The target was a DUF4911 domain-containing protein from Planctomycetota: MEFQTVGQEKDRFYSRLSMIPGIRPMPSVGDWILLQVARPAEVARRVARKFDATIISVPRHVDGAVRVTVRDPKTNERLLRTLREAVA

The starting antibody Fv, numbered sequentially along each chain, was: VH: QVQLVESGGGVVQPGRSLRLSCAASGFTFRYDPMHWVRQAPGKGLEWVAIIGKASDDKYYADSVKGRFTISRDNSKNTLHLQMNSLRAEDTAIYYCARNQWFFTPDSIAYAMGVWGQGTTVTVSS VL: QSVLTQPPSVSEAPRQRVTISCSGSSSKFRRMHVNWYQQFPGKAPKLLIYYNNKRPSGVSDRFSGSKSGTSASLAISGLQSEDEAYYYCAALDSSRNVWVFGGGTKLTVL

In silico complex, binder last:
């Protein structure tokens, strides 16, 4: 099994997020990505129902966005599917 | 100002290969998905391929799958299309296009918002 | 793969209104969002409408879009000779990350 670095997985996750209608990922440093979405509280709520509370949050001082945590590739694939449903 | 300039078109025989390039300027190239779209003479637009920020995150139209490879060199702000096993039906003007996001109160939409002027590929015996 | 069907041509007199239809062949079309592109002969396409009915900055309000069910429409009111062009609908099949264009419609202003 080949390990991906956190930076490589973040790039993959970012890239996949940029393909989802209704989501615009923003460049960031760290193990999280800020996503521009139209209904951030609703999106965060829908995603949090299927994951633990640390996976997604609504940042206090950034309008129109959610913050998602970058995890392992398997978790991020589930998160991609869940986000696609949540912004639809 | 955002600008896309294609190059590398030409006349080639069937079965040969050709590599197209698209030089990008006026935006931070490495974050944006990029497209190739082609148009055969007298015909409509046909989407060919997209590549994301990650160089292995790429998707193709069925008509070119297995023969064409989209790639990007972010250090040089350049998009590429490697076209192998060329056929007469690949004859077209090839455009590169930049994915662009549009913000509305009810969604984040995206479309091919900026296009190059195209480069012509002719596959002829 | 999804197919988008447009009439090959439409025509109408100056100052009148014309509509151009775009029909999706797949049940997925109901959830897709339609973009429209304008292309003058010899020129690159230009984005005209995004997200079914929104106009980018600089596009006249004579252009409008709509979508319901398996069909989308581009409407052009107050037709001018400058509107003679090809018009393409497009949509993303987001489950496959594949874009599809309609066949295009040639608009003639009589």
């Amino acid at each position: 099994m080949e390990f991906q670095t956190v930076g490589q997985e973040k790039d993959r996750f970012y890239s996949r997020l940029s393909m989802i209608p209704g989501i615009r990922p923003m460049p960031s440093v760290g193990d999280w990505i800020l996503l521009q979405v139209a209904r951030p509280a609703e999106v965060a709520r829908r995603v949090a129902r299927k994951f633990d509370a640390t996976i997604i949050s609504v940042p206090r001082h950034v309008d129109g966005a959610v913050r998602v945590t970058v995890r392992d590739p398997k978790t991020n694939e589930r998160l991609l599917r869940t986000l696609r449903e949540a912004v639809a | 100002q955002v600008q896309l300039v294609e190059s590398g078109g030409g006349v080639v025989q069937p079965g040969r290969s050709l590599r197209l390039s698209c030089a990008a300027s006026g935006f931070t190239f490495r974050y944006d998905p990029m497209h190739w779209v082609r148009q055969a003479p007298g015909k409509g637009l046909e989407w060919v391929a997209i590549i994301g920020k990650a160089s292995d995150d790429k998707y193709y139209a069925d008509s070119v799958k297995g023969r064409f490879t989209i790639s990007r060199d972010n250090s040089k702000n350049t998009l590429h299309l490697q076209m192998n096993s060329l056929r007469a039906e690949d004859t077209a003007i090839y455009y590169c296009a930049r994915n662009q996001w549009f913000f509305t109160p009810d969604s984040i939409a995206y479309a091919m918002g900026v296009w190059g002027q195209g480069t012509t590929v002719t596959v002829s015996s | 793969q999804s197919v988008l069907t447009q009439p090959p041509s439409v025509s109408e007199a100056p100052r009148q209104r014309v509509t151009i239809s775009c029909s999706g062949s797949s049940s997925k079309f109901r959830r897709m969002h339609v973009n429209w592109y304008q292309q003058f002969p010899g020129k690159a396409p230009k984005l005209l409408i995004y997200y079914n009915n929104k106009r980018p900055s600089g596009v006249s309000d004579r252009f409008s879009g709509s979508k319901s069910g398996t069909s989308a429409s581009l409407a052009i009111s107050g037709l001018q000779s400058e509107d003679e062009a090809y018009y393409y609908c497009a949509a993303l099949d987001s489950s496959r990350n594949v874009w599809v264009f309609g066949g295009g419609t040639k608009l003639t202003v009589l």

No binding was measured; every structure and outcome described here came from computational prediction.

Trial 1 swapped W to Y at heavy-chain position 101, in CDR-H3. The swap was predicted to be affinity-enhancing. The tryptophan had rested against target S18 and R24 and hydrogen-bonded to the backbone of I23. The tyrosine kept the R24 contact and bonded to the backbone of S18 instead. A smaller ring tipped with a hydroxyl may have fitted better where the target's helix ran into a loop. This design became the incumbent.

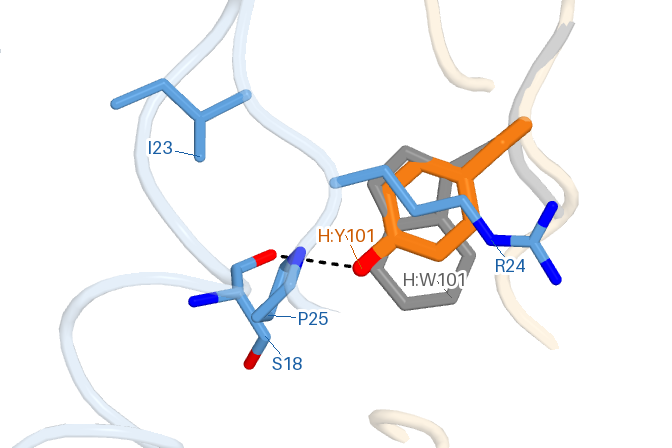
Heavy-chain W to Y at position 101, with the old side chain in gray, the new one in orange, and target S18, I23, R24 and P25 in blue. These views use one predicted model apiece and draw its polar contacts as dashes; the text goes by what most predictions agree on, which may be fewer bonds.

Trial 2 made two heavy-chain swaps, G to E at position 52 in CDR-H2 and S to Y at position 107 in CDR-H3. When it came to this pair, predicted binding got far worse. The glycine had only grazed target S15 and M19, and the serine G22 and A38. The variant could not be placed reliably on the target. A glutamate may have lacked room beside the helix, though this trial alone could not separate the swaps.

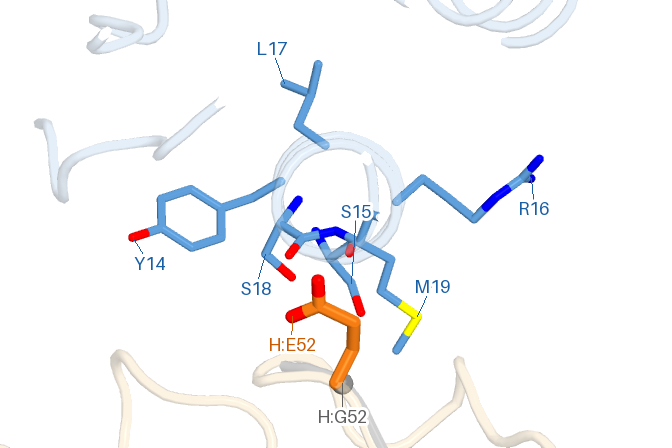
Heavy-chain G to E at position 52, overlaid on the incumbent's pose near target S15, S18 and M19.

Trial 3 changed I to Y at heavy-chain position 50 and I to T at heavy-chain position 108. The swaps left the antibody a far weaker predicted binder. In the incumbent, heavy-chain I50 lay against target M19, while heavy-chain I108 shared a backbone hydrogen bond with target G22 and also touched I23, Q36 and V37. No dependable complex emerged. Crowding at M19 or a loss of nonpolar packing along the loop could have been responsible.

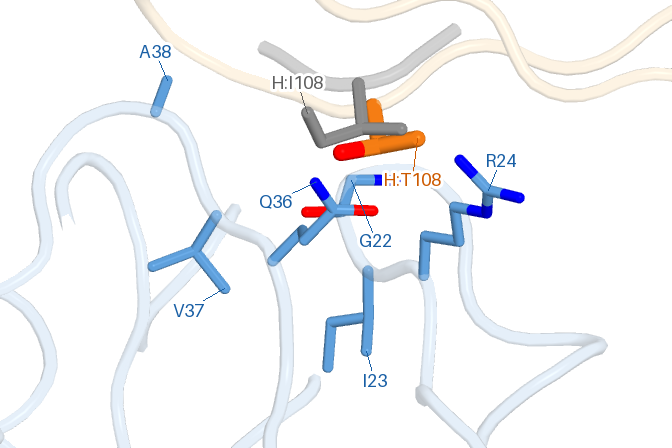
Heavy-chain I to T at position 108, overlaid on the incumbent's pose near target G22, I23, Q36 and V37.

Trial 4 combined D to E at heavy-chain position 57 with S to N at light-chain position 94, in CDR-L3. The prediction for the pair was strongly affinity-reducing. The aspartate had hydrogen-bonded to target S15, and the serine had touched P21 and made a backbone hydrogen bond with R84. Both replacements were polar but longer, which may have spoiled close fits. The variant's position was too uncertain to confirm this.

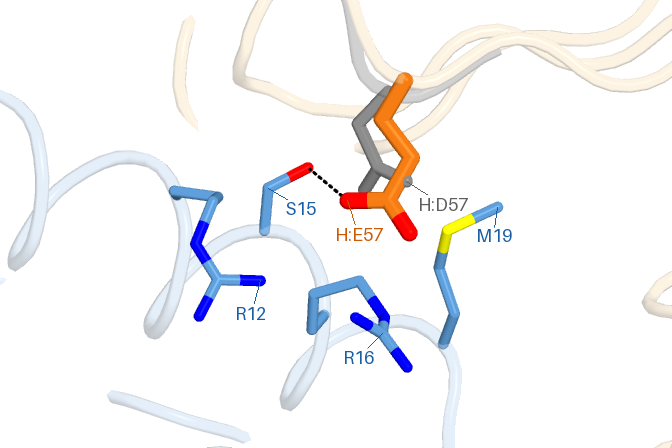
Heavy-chain D to E at position 57, with target R12, S15, R16 and M19.

Trial 5 swapped G to Y at position 52 and D to K at position 106, both in the heavy chain. With these, modelled binding became far worse, and no credible binding arrangement was found. The aspartate had formed a salt bridge with target R39, so a lysine would have brought like charges together. A tyrosine in place of glycine might also have collided with the helix near target S15. Either could have explained the loss.

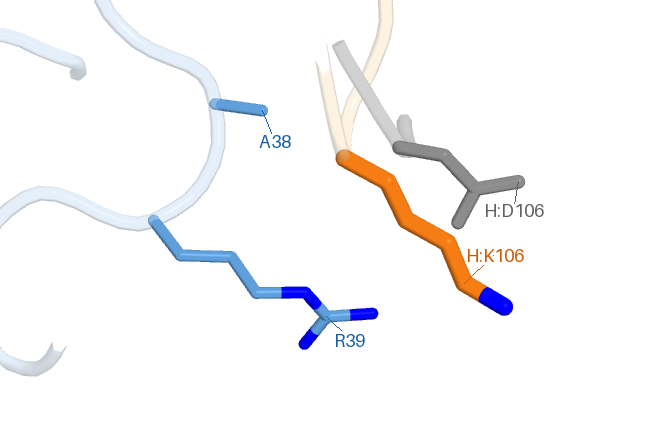
Heavy-chain D to K at position 106, overlaid on the incumbent's pose beside target A38 and R39.

Trial 6 paired Y to W at heavy-chain position 31, in CDR-H1, with S to L at light-chain position 94. This left a much weaker binder in the prediction. The tryptophan covered target Y14 and P27, as the tyrosine had. The leucine touched target P21 and R84, but the backbone hydrogen bond with R84 disappeared. That loss may have contributed, and a new contact between heavy-chain I108 and target R24 evidently did not compensate. The contacts did not fully explain so large a drop.

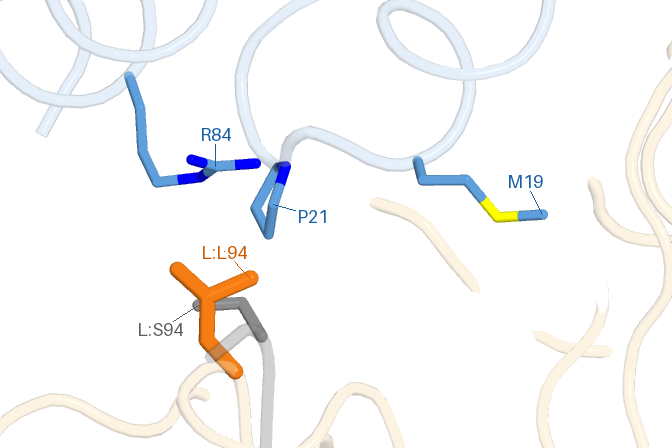
Light-chain S to L at position 94, with target M19, P21 and R84.

Trial 7 changed S to P at heavy-chain position 107. The computed effect was strongly affinity-reducing. The serine had hardly engaged target G22 and A38, yet the proline variant had no trustworthy placement. Proline restricts the backbone and removes its amide hydrogen, so it may have distorted CDR-H3 just before heavy-chain I108, whose backbone bonded to target G22.

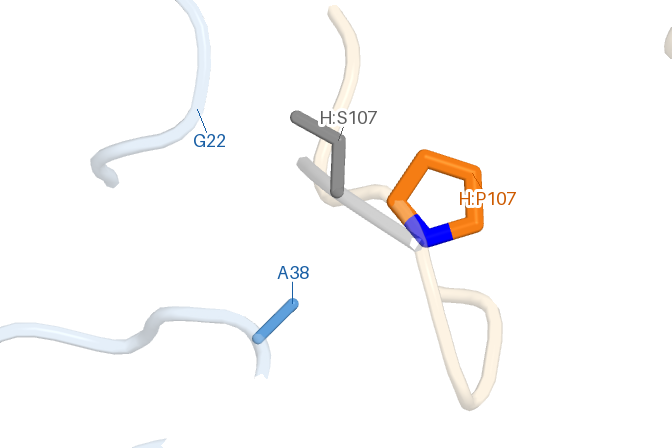
Heavy-chain S to P at position 107, with target G22 and A38.

Trial 8 made the swap of S to Y at heavy-chain position 107 by itself. Here predicted binding stayed about where it was, and the incumbent was kept. The serine had brushed target G22 and A38, and the tyrosine brushed only A38, adding no real packing. Its tolerance here pointed to the glutamate at heavy-chain position 52 as the likely problem in trial 2.

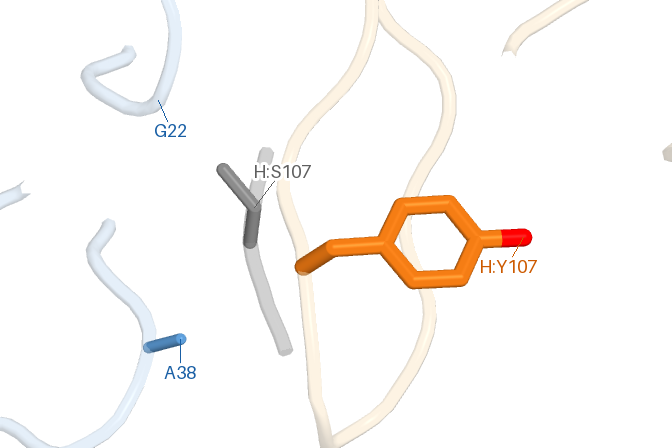
Heavy-chain S to Y at position 107, with target G22 and A38.

Trial 9 combined N to Q at position 99 with S to Y at position 107, both in heavy-chain CDR-H3. Together they left the antibody a far stronger predicted binder. The asparagine had made no consistent contact, whereas the longer glutamine hydrogen-bonded to the backbone of target S18. The tyrosine now lay on target P21 and G22 and bonded to the P21 backbone.

Neighbouring contacts shifted too. Heavy-chain Y110 traded a bond to the backbone of target M19 for one to S18, heavy-chain Y101 lost its own S18 bond, and heavy-chain I108 reached target R24. Since the tyrosine alone had been neutral, the glutamine appeared necessary, either in its own right or by helping the loop seat that ring. Both swaps were carried forward.

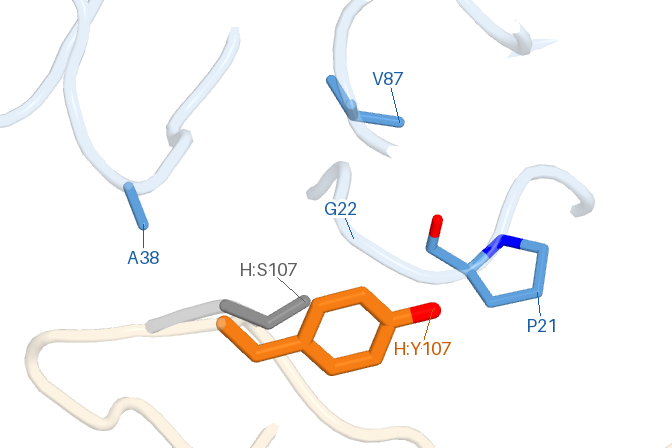
Heavy-chain S to Y at position 107, with target P21, G22, A38 and V87.

Trial 10 swapped K to F at heavy-chain position 53 and Y back to W at heavy-chain position 101. The pair was modelled as strongly affinity-reducing. The phenylalanine kept the lysine's contacts with target Y14 and S15 but replaced its salt bridge to D11 with simple packing, a poor match for a carboxylate. The tryptophan touched target S18 and R24, while heavy-chain P33 lost contact with S18 and heavy-chain Y110 moved its bond back to M19. The missing charge was a plausible cause, but tryptophan had also been the poorer residue in trial 1.

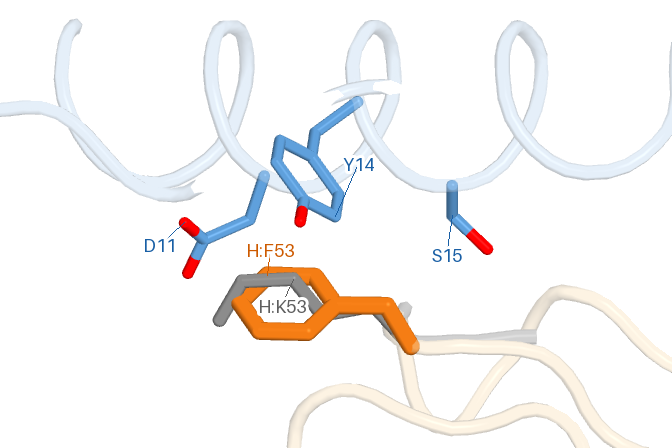
Heavy-chain K to F at position 53, with target D11, Y14 and S15.

Trial 11 changed I to V at position 108 and Y to M at position 110 in the heavy chain. When it came to these swaps, predicted binding got better. The valine kept the backbone bond to target G22 and the packing on G22 and V37, but gave up R24 and Q36. The methionine lay along target M19, I20 and P21, without the tyrosine's bonds to the backbone of S18, I20 and I23. Heavy-chain Y101 regained its bond to target S18. Slimmer nonpolar side chains may have let the loop settle more easily, although the contacts, mostly losses, did not explain the gain. Both swaps entered the incumbent.

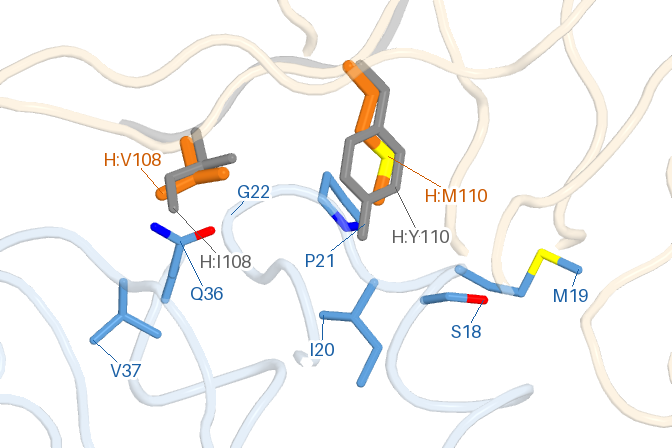
Heavy-chain I to V at position 108 and Y to M at position 110, with target S18 through G22, Q36 and V37.

Trial 12 swapped G to D at heavy-chain position 52. It left a far weaker predicted binder, with no reliable placement on the target. The glycine had sat close to target S15 and M19, and this time no second swap shared the blame. Glutamate, tyrosine and aspartate had all appeared here in badly weakened variants, suggesting a shortage of space or a backbone shape that needed glycine, more than a problem of charge.

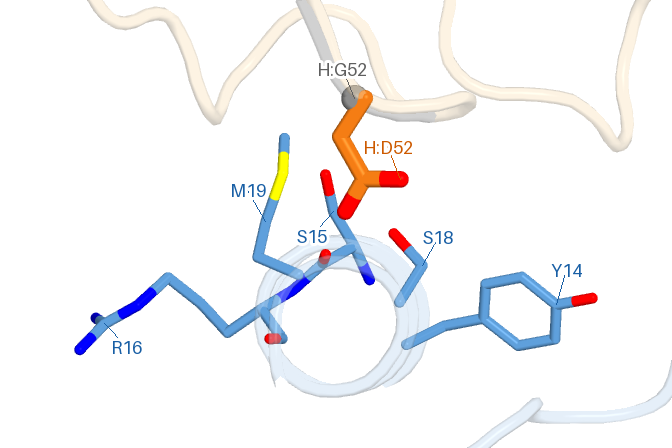
Heavy-chain G to D at position 52, overlaid on the incumbent's pose near target S15, S18 and M19.

Trial 13 combined Y to W at heavy-chain position 31 with F to D at heavy-chain position 103. The prediction was roughly affinity-neutral, and neither swap was kept. The tryptophan again preserved the packing on target Y14 and P27. The phenylalanine had leaned on target R24 and Q36, while the aspartate only skimmed Q36. Unless the effects cancelled, both positions were tolerant, which made the light-chain leucine the likelier culprit in trial 6.

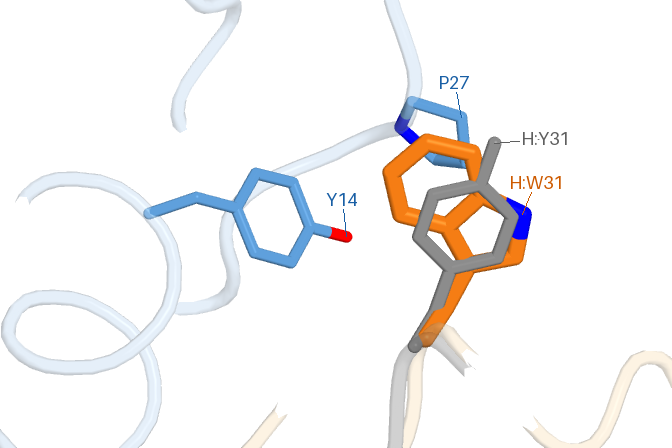
Heavy-chain Y to W at position 31, with target Y14 and P27.

Trial 14 changed F to L at heavy-chain position 103. With this swap, computed binding stayed about the same, and the incumbent stood. The leucine lost the ring's contact with target R24 and scarcely reached Q36, while heavy-chain K53 added packing on target D11. Together with trial 13, this suggested that the phenylalanine contributed little despite its place in the interface.

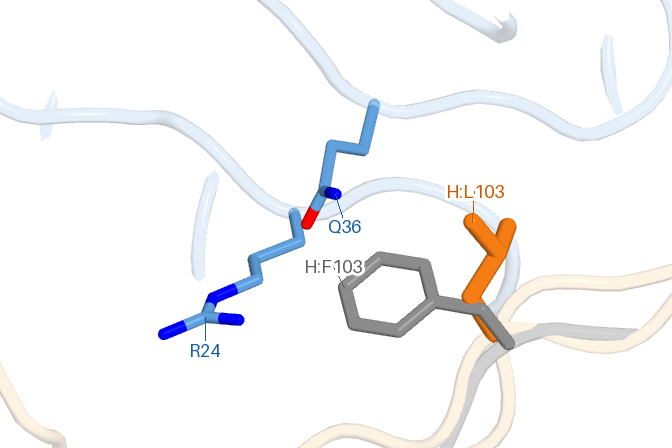
Heavy-chain F to L at position 103, with target R24 and Q36.

Trial 15 swapped D to Y at position 57 and Y to I at position 101 in the heavy chain. The pair left the antibody a much weaker binder as modelled. The aspartate had hydrogen-bonded to target S15, and the original tyrosine had bonded to the S18 backbone while resting on R24. Isoleucine had no hydroxyl for that bond, and a ring may have been too bulky beside S15. With no dependable structure for the variant, neither explanation could be checked.

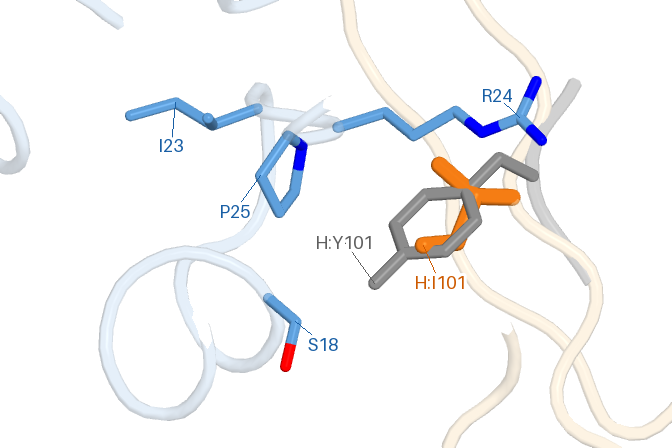
Heavy-chain Y to I at position 101, overlaid on the incumbent's pose near target S18, I23, R24 and P25.

Trial 16 changed L to W at light-chain position 92, in CDR-L3. The swap was predicted to be about affinity-neutral. The tryptophan kept the leucine's contact with target P21 and added a hydrogen bond to the M19 backbone. Heavy-chain D57 and light-chain N97 also came against target M19, but heavy-chain M110 lost contact with P21. The gains and the loss may have balanced, and the leucine was retained.

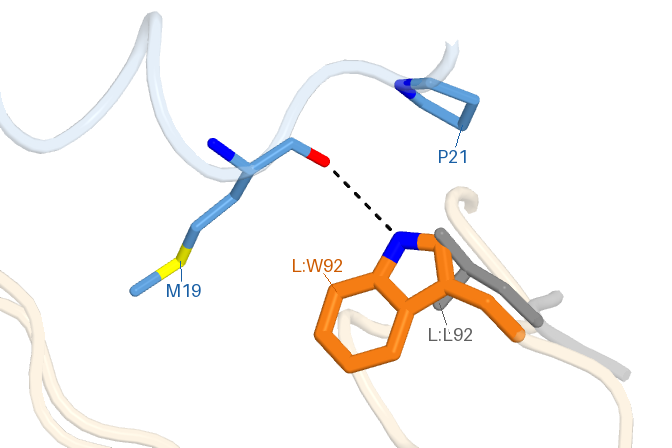
Light-chain L to W at position 92, with target M19 and P21.

Trial 17 paired D to S at heavy-chain position 106 with V to R at heavy-chain position 108. For this pair, predicted binding got far worse. The aspartate's backbone hydrogen bond with target R39 vanished, and the serine found no lasting partner. The arginine still touched target G22 but lost the valine's backbone bond there and its packing on V37. Removing an acid and adding a long cation near target R39 may have pushed this part of CDR-H3 away, though neither swap was isolated.

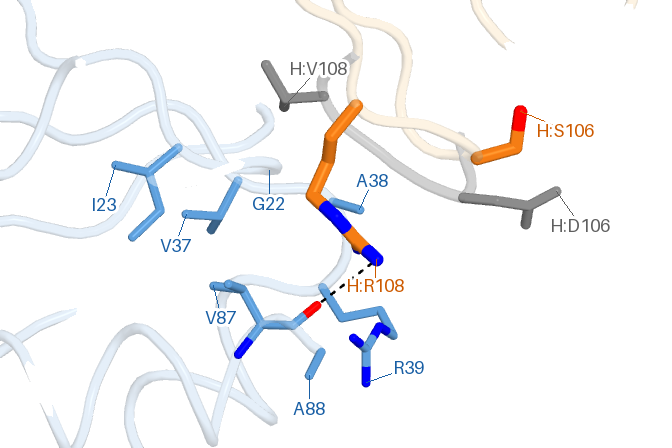
Heavy-chain D to S at position 106 and V to R at position 108, with target G22, V37, A38 and R39.

The best design overall came from trial 11. It carried heavy-chain Q99, Y101, Y107, V108 and M110, had a confidently modelled interface, and was predicted to bind far better than the start.

Its sequence was: VH: QVQLVESGGGVVQPGRSLRLSCAASGFTFRYDPMHWVRQAPGKGLEWVAIIGKASDDKYYADSVKGRFTISRDNSKNTLHLQMNSLRAEDTAIYYCARQQYFFTPDYVAMAMGVWGQGTTVTVSS VL: QSVLTQPPSVSEAPRQRVTISCSGSSSKFRRMHVNWYQQFPGKAPKLLIYYNNKRPSGVSDRFSGSKSGTSASLAISGLQSEDEAYYYCAALDSSRNVWVFGGGTKLTVL

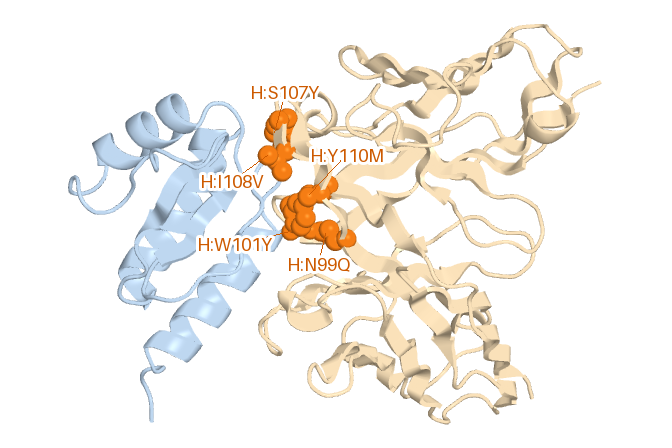
The whole final complex, with the target in pale blue, the binder in pale orange and the side chains that differ from the start as orange spheres.

The predictions favored a heavy-chain CDR-H3 that followed the target's exposed backbone from S18 to G22. Heavy-chain Q99 and Y101 supplied hydrogen bonds to target S18, and heavy-chain Y107, introduced alongside Q99, engaged target P21 and G22. Modest nonpolar side chains suited heavy-chain positions 108 and 110, with valine holding the backbone bond to target G22 and methionine covering M19 to P21.

Along the target's helix, the favored designs kept heavy-chain G52 free of a side chain, a positive heavy-chain K53 opposite target D11, a short polar heavy-chain D57 at target S15, and a nonpolar heavy-chain I50 on target M19. They also kept an acidic heavy-chain D106 near target R39 and a small light-chain S94 beside target P21. Of these, only the glycine was tested alone. There appeared to be latitude for either tyrosine or tryptophan at heavy-chain position 31, smaller residues at heavy-chain position 103 and tryptophan at light-chain position 92. The predictions argued against a side chain at heavy-chain position 52 and proline at heavy-chain position 107 and, less directly, against losing the salt bridge to target D11 or bringing positive charge toward target R39.